Engineer: Which surface of the target does this binder cover?

Analyst: The target is an Immunity protein 30 domain-containing protein from Lactococcus hodotermopsidis. The binder, a nanobody, covers a mostly helical face with acidic and hydrophobic side chains, along with the target's N-terminus. Nothing here has been made or tested, so every structure and binding effect is a prediction.

Engineer: The target sequence is MVSNMGKLLEEIKHSLENERDFNKTVNILKPLDEEVLREALICLAIDSQNMNYYFLILQLIQENETWTHHLTASRLLSVSLVSFEGAENIALNHLRRAIELDNDNVELKL

The starting nanobody, numbered sequentially along its chain, is QVQLVESGGGLVQAGGSLTLSCVASGRTGSVAIMGWFRQAPGKEREFVAAIYRRSGSTNYADSVKGRFTISRDDAKNTVYLQMNSLKPEETAVYYCAAGYTDTGPGNENLYPYWGQGTQVTVSS

A model of the two together, with the target as the first chain:
């Protein structure tokens, strides 16, 4: 069965890994709701172990720094890419920044 | 890299009970949520129940609350849906789904992994 998430994953993977088009991939990601973005990046990074999925969320942060993008970056490193040296510390820095940006968000538990 | 296989579907009379199973395999260690959805003929797929891995918390659609129970056996990488007091309108294909995020349990678009489905038919 092909799901809506499955179609999205194929589109992102093709753009980033087959076409090697980072900027096109950023443009695919920008309009996504954060929950969809987070699930897609986590899933693709688990499968590939490709750090470019982290660099994609970094680019989104650079263009529009939100607490939710930082939470996505933190989860990406701590769930999908935990084996990369420094990943846990960098994930913590993203989480701290997310908390700073959203002082009222009790869902961000340290 | 997670495969889901449902089983336990079949024909049951109204008021009867049935237990569905979903066996997960592959890279299951990071899976945060597993759930059940169903699709009746000519209808949209709808949420039935979900269970969170870490907390063990469950969430149910209002239409099944009190009659259906979702549970998990970690040793077998299996999730169960115990369905009691079944109604004819619950005739559907039941799908198991799994994902990595722990928000929006009823949002099918957040589940990257799906099983092939198992048919449940409730006769009147």
């Amino acid at each position: 069965m092909v799901s809506n998430m499955g179609k999205l994953l194929e589109e992102i993977k093709h753009s980033l890994e087959n076409e090697r088009d980072f900027n096109k991939t950023v443009n695919i990601l920008k309009p996504l709701d954060e929950e969809v973005l987070r699930e897609a990046l986590i899933c693709l990074a688990i499968d590939s172990q490709n750090m470019n999925y982290y660099f994609l969320i970094l680019q989104l942060i650079q263009e529009n720094e939100t607490w939710t993008h930082h939470l996505t970056a933190s989860r990406l490193l701590s769930v999908s890419l935990v084996s990369f040296e420094g990943a846990e510390n960098i994930a913590l820095n993203h989480l701290r920044r997310a908390i700073e940006l959203d002082n009222d968000n009790v869902e961000l538990k340290l | 890299q997670v495969q889901l296989v449902e089983s336990g579907g079949g024909l049951v009379q109204a008021g009867g009970s049935l237990t569905l199973s979903c066996v997960a395999s592959g890279r299951t260690g990071s899976v945060a949520i597993m759930g059940w959805f169903r699709q009746a003929p000519g209808k949209e797929r709808e949420f039935v129940a979900a269970i969170y891995r870490r907390s063990g918390s469950t969430n149910y659609a209002d239409s099944v609350k009190g009659r259906f129970t979702i549970s998990r056996d970690d040793a077998k990488n299996t999730v169960y849906l115990q369905m009691n007091s079944l109604k004819p309108e619950e005739t559907a294909v039941y799908y198991c789904a799994a994902g990595y995020t722990d928000t929006g349990p009823g949002n099918e678009n957040l589940y990257p992994y799906w099983g092939q489905g198992t048919q449940v038919t409730v006769s009147s």

In the binder's CDR3, G99 grazes target E39, Y100 lies against target E39, I42, C43 and I46, and T101 touches target R38. Y100 and T101 also hydrogen-bond to E39. Does G99A/Y100F/T101D bind more tightly?

Analyst: No, it is predicted to bind far less tightly, and no reliable pose emerges. Placing an acid beside E39 is a plausible cause, but the mutations cannot be separated.

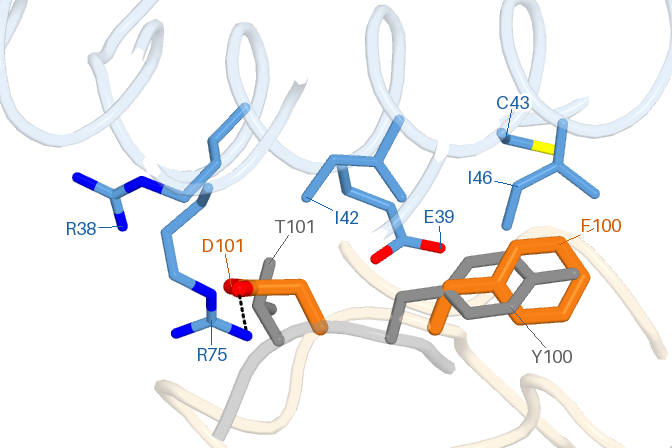
Y100F and T101D near target R38, E39, I42, C43 and I46, with old side chains gray, new ones orange and target residues blue. Only one of the repeated predictions is pictured each time, with dashes for its possible hydrogen bonds; the text follows the consensus of the predictions, so the two can differ.

Engineer: CDR3's L110 rests on target E35 and V36. Would dropping L110E from the panel mean missing a better binder?

Analyst: No, predicted binding falls sharply and the pose becomes uncertain. In this sequence, exchanging a hydrophobic contact for an acid near E35 seems poorly tolerated.

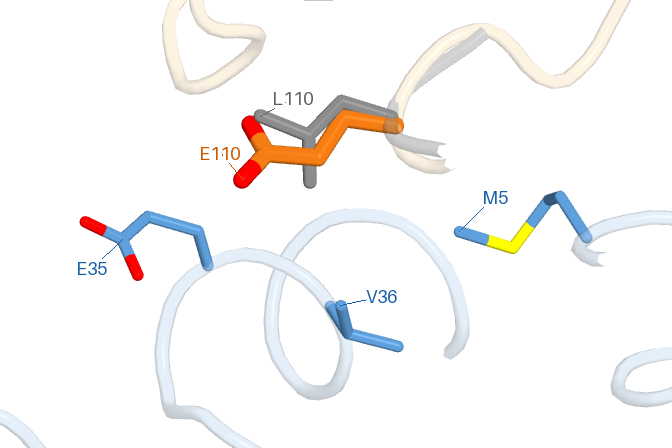
L110E laid onto the earlier pose, beside target M5, E35 and V36.

Engineer: Its neighbor N109 hydrogen-bonds to target N4. What is the expected effect of N109Y?

Analyst: It is expected to diminish binding. Tyrosine leans on N4 and V36 without that bond, and binder framework residue R45 loses target M1. A short polar side chain probably suits N4 better.

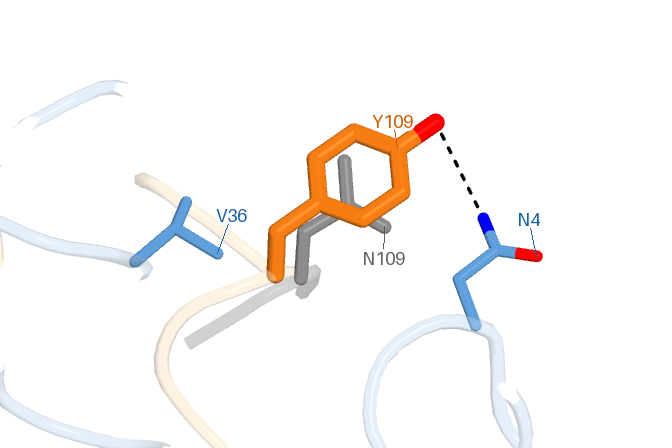
N109Y beside target N4 and V36.

Engineer: Like Y100, CDR3's P112 and Y113 touch target C43, and P112 also meets M5 and E39. Does Y100L/P112N/Y113M gain or lose affinity?

Analyst: It loses a great deal of predicted affinity, with no dependable pose. Replacing these rings together may dismantle the packing around C43.

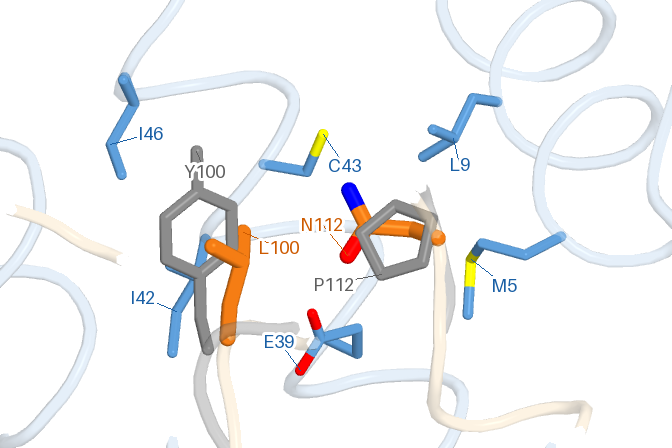
Y100L and P112N laid onto the earlier pose, near target M5, E39, I42, C43 and I46.

Engineer: CDR1's S30 only brushes target I46 and V79, as G99 does E39. Would S30K/G99R bind better or worse?

Analyst: Better, by prediction, so it becomes the parent sequence on which further mutations are made. K30 settles against I46 and V79, while R99 still only grazes E39. Binder R27 loses its packing with I46, and Y100 with E39. Lysine's long hydrocarbon stem may cover the hydrophobic patch, and positive charge may suit the acidic face, but neither mutation is isolated.

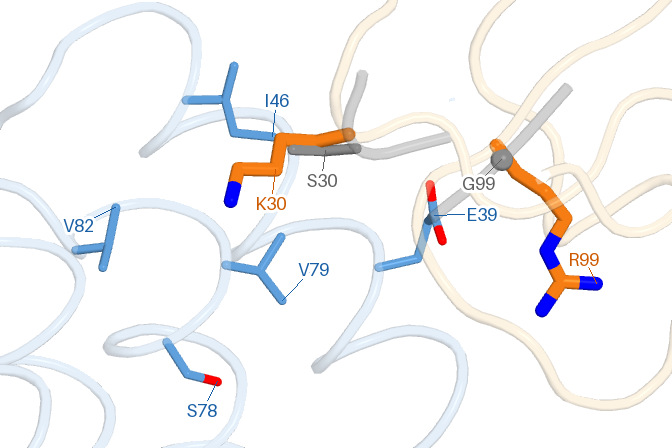
S30K and G99R near target E39, I46 and V79.

Engineer: CDR3's D102 skims target R75, L110 rests on E35 and V36, and Y113 on C43. Does D102Q/L110Y/Y113W affect binding?

Analyst: It seems to: modelled binding weakens greatly. Q102 has no lasting contact, but the new rings keep the old partners, Y110 adds a hydrogen bond to target D33, and binder R99 forms a salt bridge with E39. These contacts do not explain the loss.

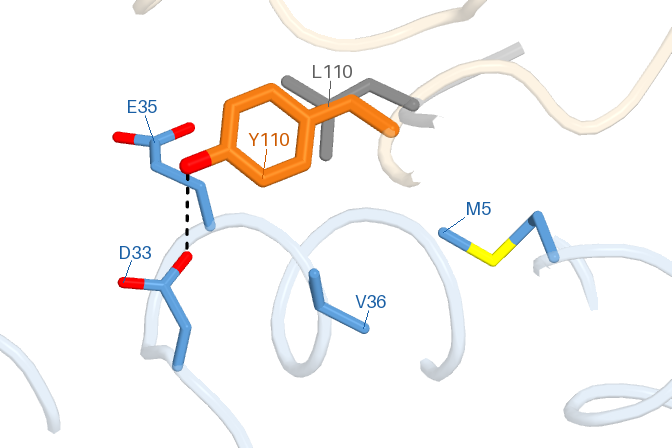
L110Y beside target D33, E35 and V36.

Engineer: In CDR3, T103 hydrogen-bonds to target E35, and Y111 lightly touches S3 and M5. Does T103S/Y111W bind more tightly than the parent sequence?

Analyst: No, less tightly in the prediction. Tryptophan stays peripheral, and serine loses the bond to E35. Threonine's methyl group may help orient its hydroxyl.

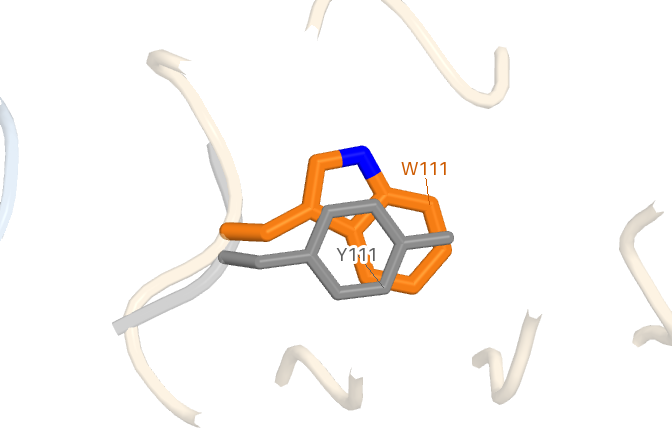
Y111W, with no target residue close enough to be drawn.

Engineer: CDR1's I33 has no stable contact, N109 bonds to target N4, and L110 lies on E35 and V36. If I skip I33A/N109D/L110E, do I miss a better binder?

Analyst: Yes, it is predicted to bind better and becomes the parent sequence. A33 stays off the target, D109 keeps the N4 bond, and E110 touches E35 despite their like charges. Binder T103 gains a hydrogen bond to target R38, R27 regains I46, and CDR2's R54 nears the similarly charged target R75. Since L110E alone fares badly, its effect apparently depends on the surrounding sequence, perhaps through the shape of CDR3.

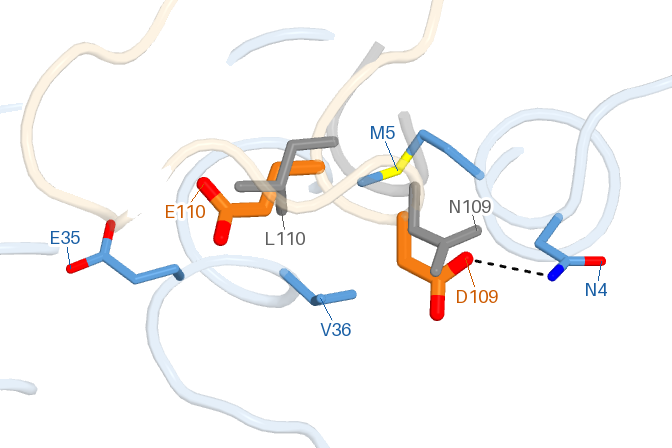
L110E and N109D near target N4, M5, E35 and V36.

Engineer: CDR1's R27 lies against target I46, hydrogen-bonds to its backbone and forms a salt bridge with D47. What should I expect from R27A?

Analyst: Weaker predicted binding. Alanine makes none of those contacts, suggesting that arginine's reach and charge are useful here.

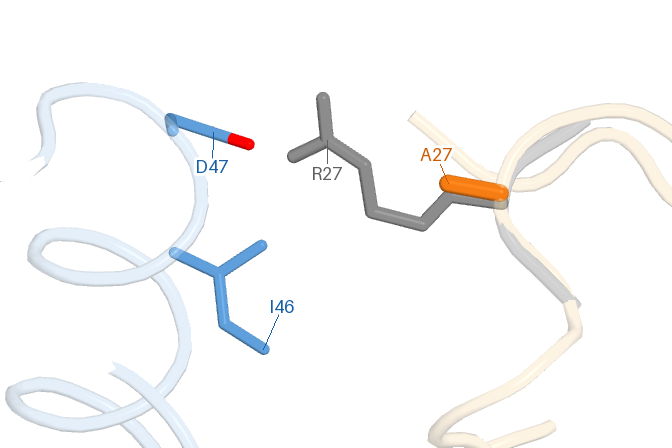
R27A beside target I46 and D47.

Engineer: Binder A33 is off the target, T103 bonds to target E35 and R38, and D109 to N4. Does A33I/T103S/D109E gain or lose affinity?

Analyst: It loses heavily in the prediction. I33 makes no steady contact, S103 only grazes E35, and E109 leaves N4 to brush M5 and V36. Binder G104 also loses its backbone bond to E35. Even conservative substitutions may upset this hydrogen-bond geometry.

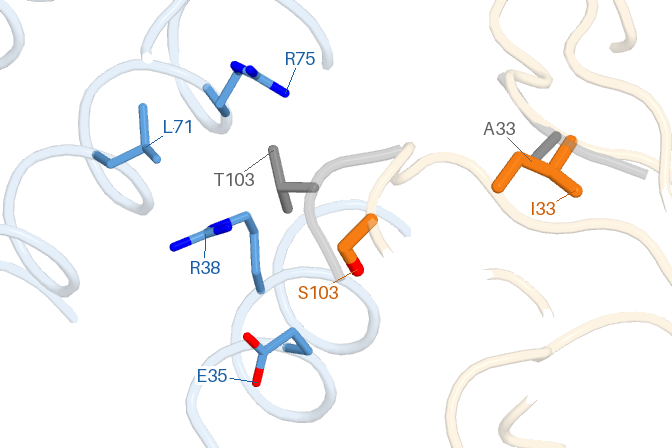
T103S and A33I, with target E35, R38, L71 and R75.

Engineer: T101 sits against target R38 and E39, bonding to E39 through both backbone and side chain. Before I order T101N, is it better or worse?

Analyst: Predicted binding is much worse, and no trustworthy pose emerges. This lone change suggests that the site needs a compact hydroxyl side chain, which a longer amide cannot mimic.

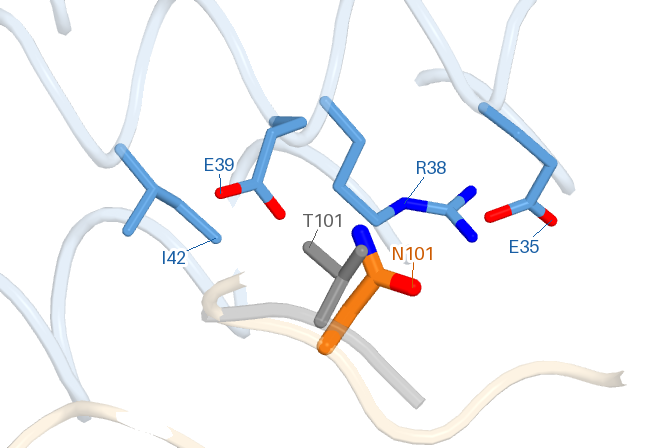
T101N laid onto the earlier pose, near target R38, E39 and I42.

Engineer: T103 links target E35 and R38, while Y111 skims S3 and M5. Does T103H/Y111W affect binding?

Analyst: It appears to: computed binding drops steeply. W111 remains marginal, histidine touches E35 without either hydrogen bond, and binder G104 loses its bond too. The ring may be too bulky for this turn, though W111 could contribute.

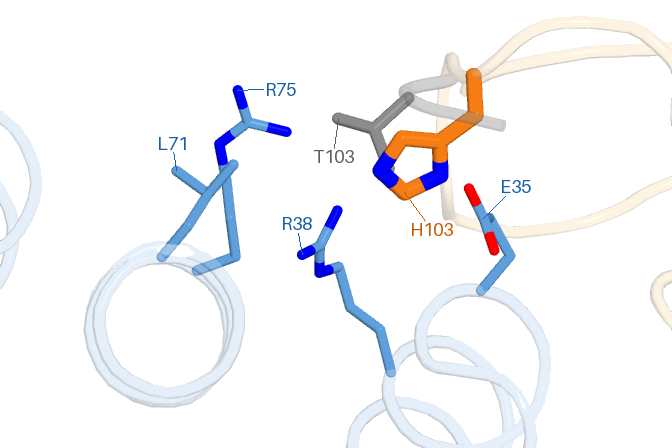
T103H near target E35 and R38.

Engineer: Y100 covers target I42, C43 and I46, D109 bonds to N4, and E110 touches E35. Does Y100F/D109L/E110D bind more tightly?

Analyst: No, it is modelled as far weaker. F100 keeps tyrosine's contacts, but L109 disengages and D110 shifts to target M5. Binder T103 loses its hydrogen bonds, and D102 loses a salt bridge with target R75. That points tentatively to the changes at 109 and 110.

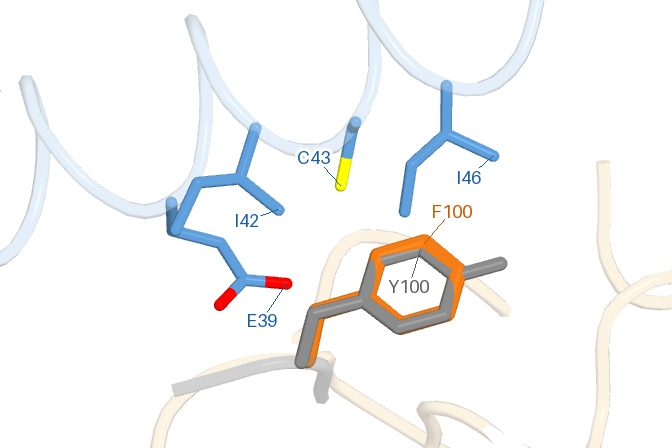
Y100F against target E39, I42, C43 and I46.

Engineer: T101 bonds to target E39, T103 to E35 and R38, and G104's backbone to E35. Would leaving out T101S/T103D/G104D cost me a better binder?

Analyst: No, predicted binding declines. S101 keeps the E39 bonds but loses threonine's packing. D103 forms a salt bridge with R38 but no longer bonds to E35, and D104 loses contact. Extra acids near E35 may outweigh the new bridge.

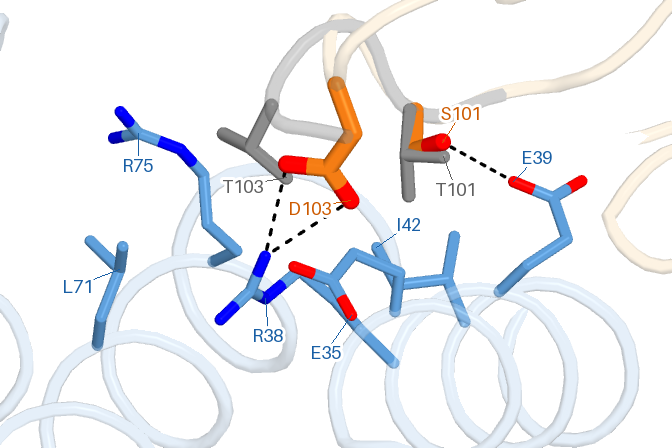
T103D and T101S near target E35, R38 and E39.

Engineer: K30 touches target I46 and bonds to V79's backbone, while P112 nestles among M5, E39 and C43. What is the expected effect of K30S/P112V?

Analyst: It is expected to diminish binding greatly, and the pose is unresolved. Earlier sequences dock with S30, so losing proline's shape and rigidity is the stronger suspect.

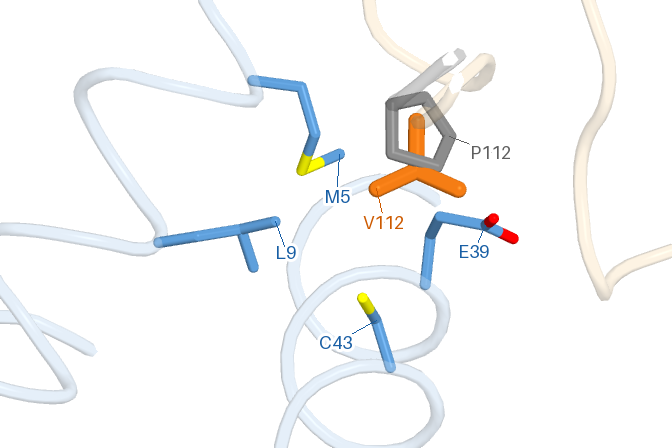
P112V near target M5, L9, E39 and C43.

Engineer: R27 engages target I46 and D47, R99 grazes E39, and Y100 covers I42, C43 and I46. Does R27Y/R99I/Y100G gain or lose affinity?

Analyst: It suffers a large predicted loss, with no credible pose. Removing the central ring, along with positive charges facing an acidic surface, probably leaves too little to hold it.

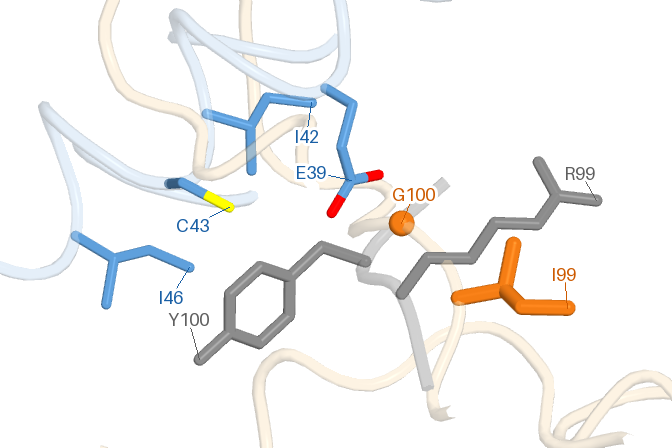
Y100G and R99I laid onto the earlier pose, near target E39, I42, C43 and I46.

Engineer: Y113 now only brushes target C43. Would Y113M bind better or worse than the parent sequence?

Analyst: Better, according to the prediction, and it becomes the parent sequence. Methionine makes no steady contact, binder framework residue Y95 gains target M1, and R27 loses its packing with I46. The contacts offer no clear explanation, so the benefit may be indirect.

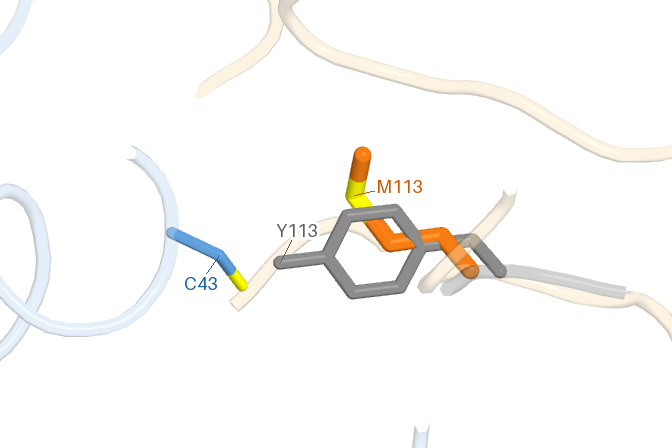
Y113M near target C43.

Engineer: G104's backbone bonds to target E35, and P112 touches M5, E39 and C43. Does G104A/P112A affect binding?

Analyst: It seems to: predicted binding weakens. A112 keeps E39 and C43 and adds a backbone bond to E39, but loses M5. A104 disengages, and binder T103 loses its bonds to E35 and R38. Glycine may allow a turn that alanine resists, although either mutation could be responsible.

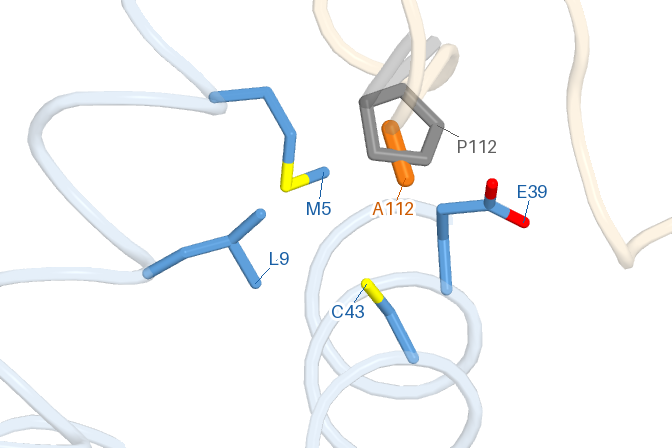
P112A near target M5, L9, E39 and C43.

Engineer: Which design is best overall?

Analyst: The one carrying S30K/I33A/G99R/N109D/L110E/Y113M, which has a confidently modelled interface and is predicted to bind far better than the start.

Its sequence is QVQLVESGGGLVQAGGSLTLSCVASGRTGKVAAMGWFRQAPGKEREFVAAIYRRSGSTNYADSVKGRFTISRDDAKNTVYLQMNSLKPEETAVYYCAARYTDTGPGNEDEYPMWGQGTQVTVSS

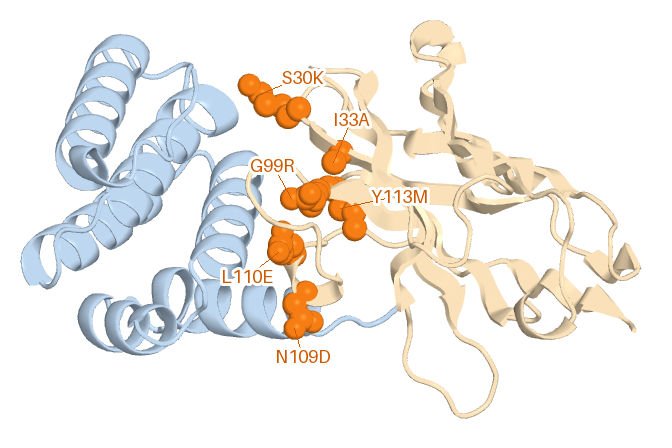
The whole final complex, with the target pale blue, the binder pale orange and side chains that differ from the start as orange spheres.

Engineer: What does this target want from a binder?

Analyst: The predictions favor an aromatic ring at binder position 100 over target I42, C43 and I46, and proline at 112 against M5 and C43. They favor threonine at 101 for E39, threonine at 103 for E35 and R38, glycine at 104, and a short hydrogen-bonding side chain at 109 for N4.

Around that core, they favor lysine at 30 against target I46 and V79, arginine over alanine at 27, and methionine over tyrosine at 113. R99 and A33 have support only in combinations, and E110 only alongside A33 and D109. The changes to avoid are larger side chains at 101, 103 or 109, and substitutions that cost CDR3 its hydrogen bonds to target E35, R38 and E39.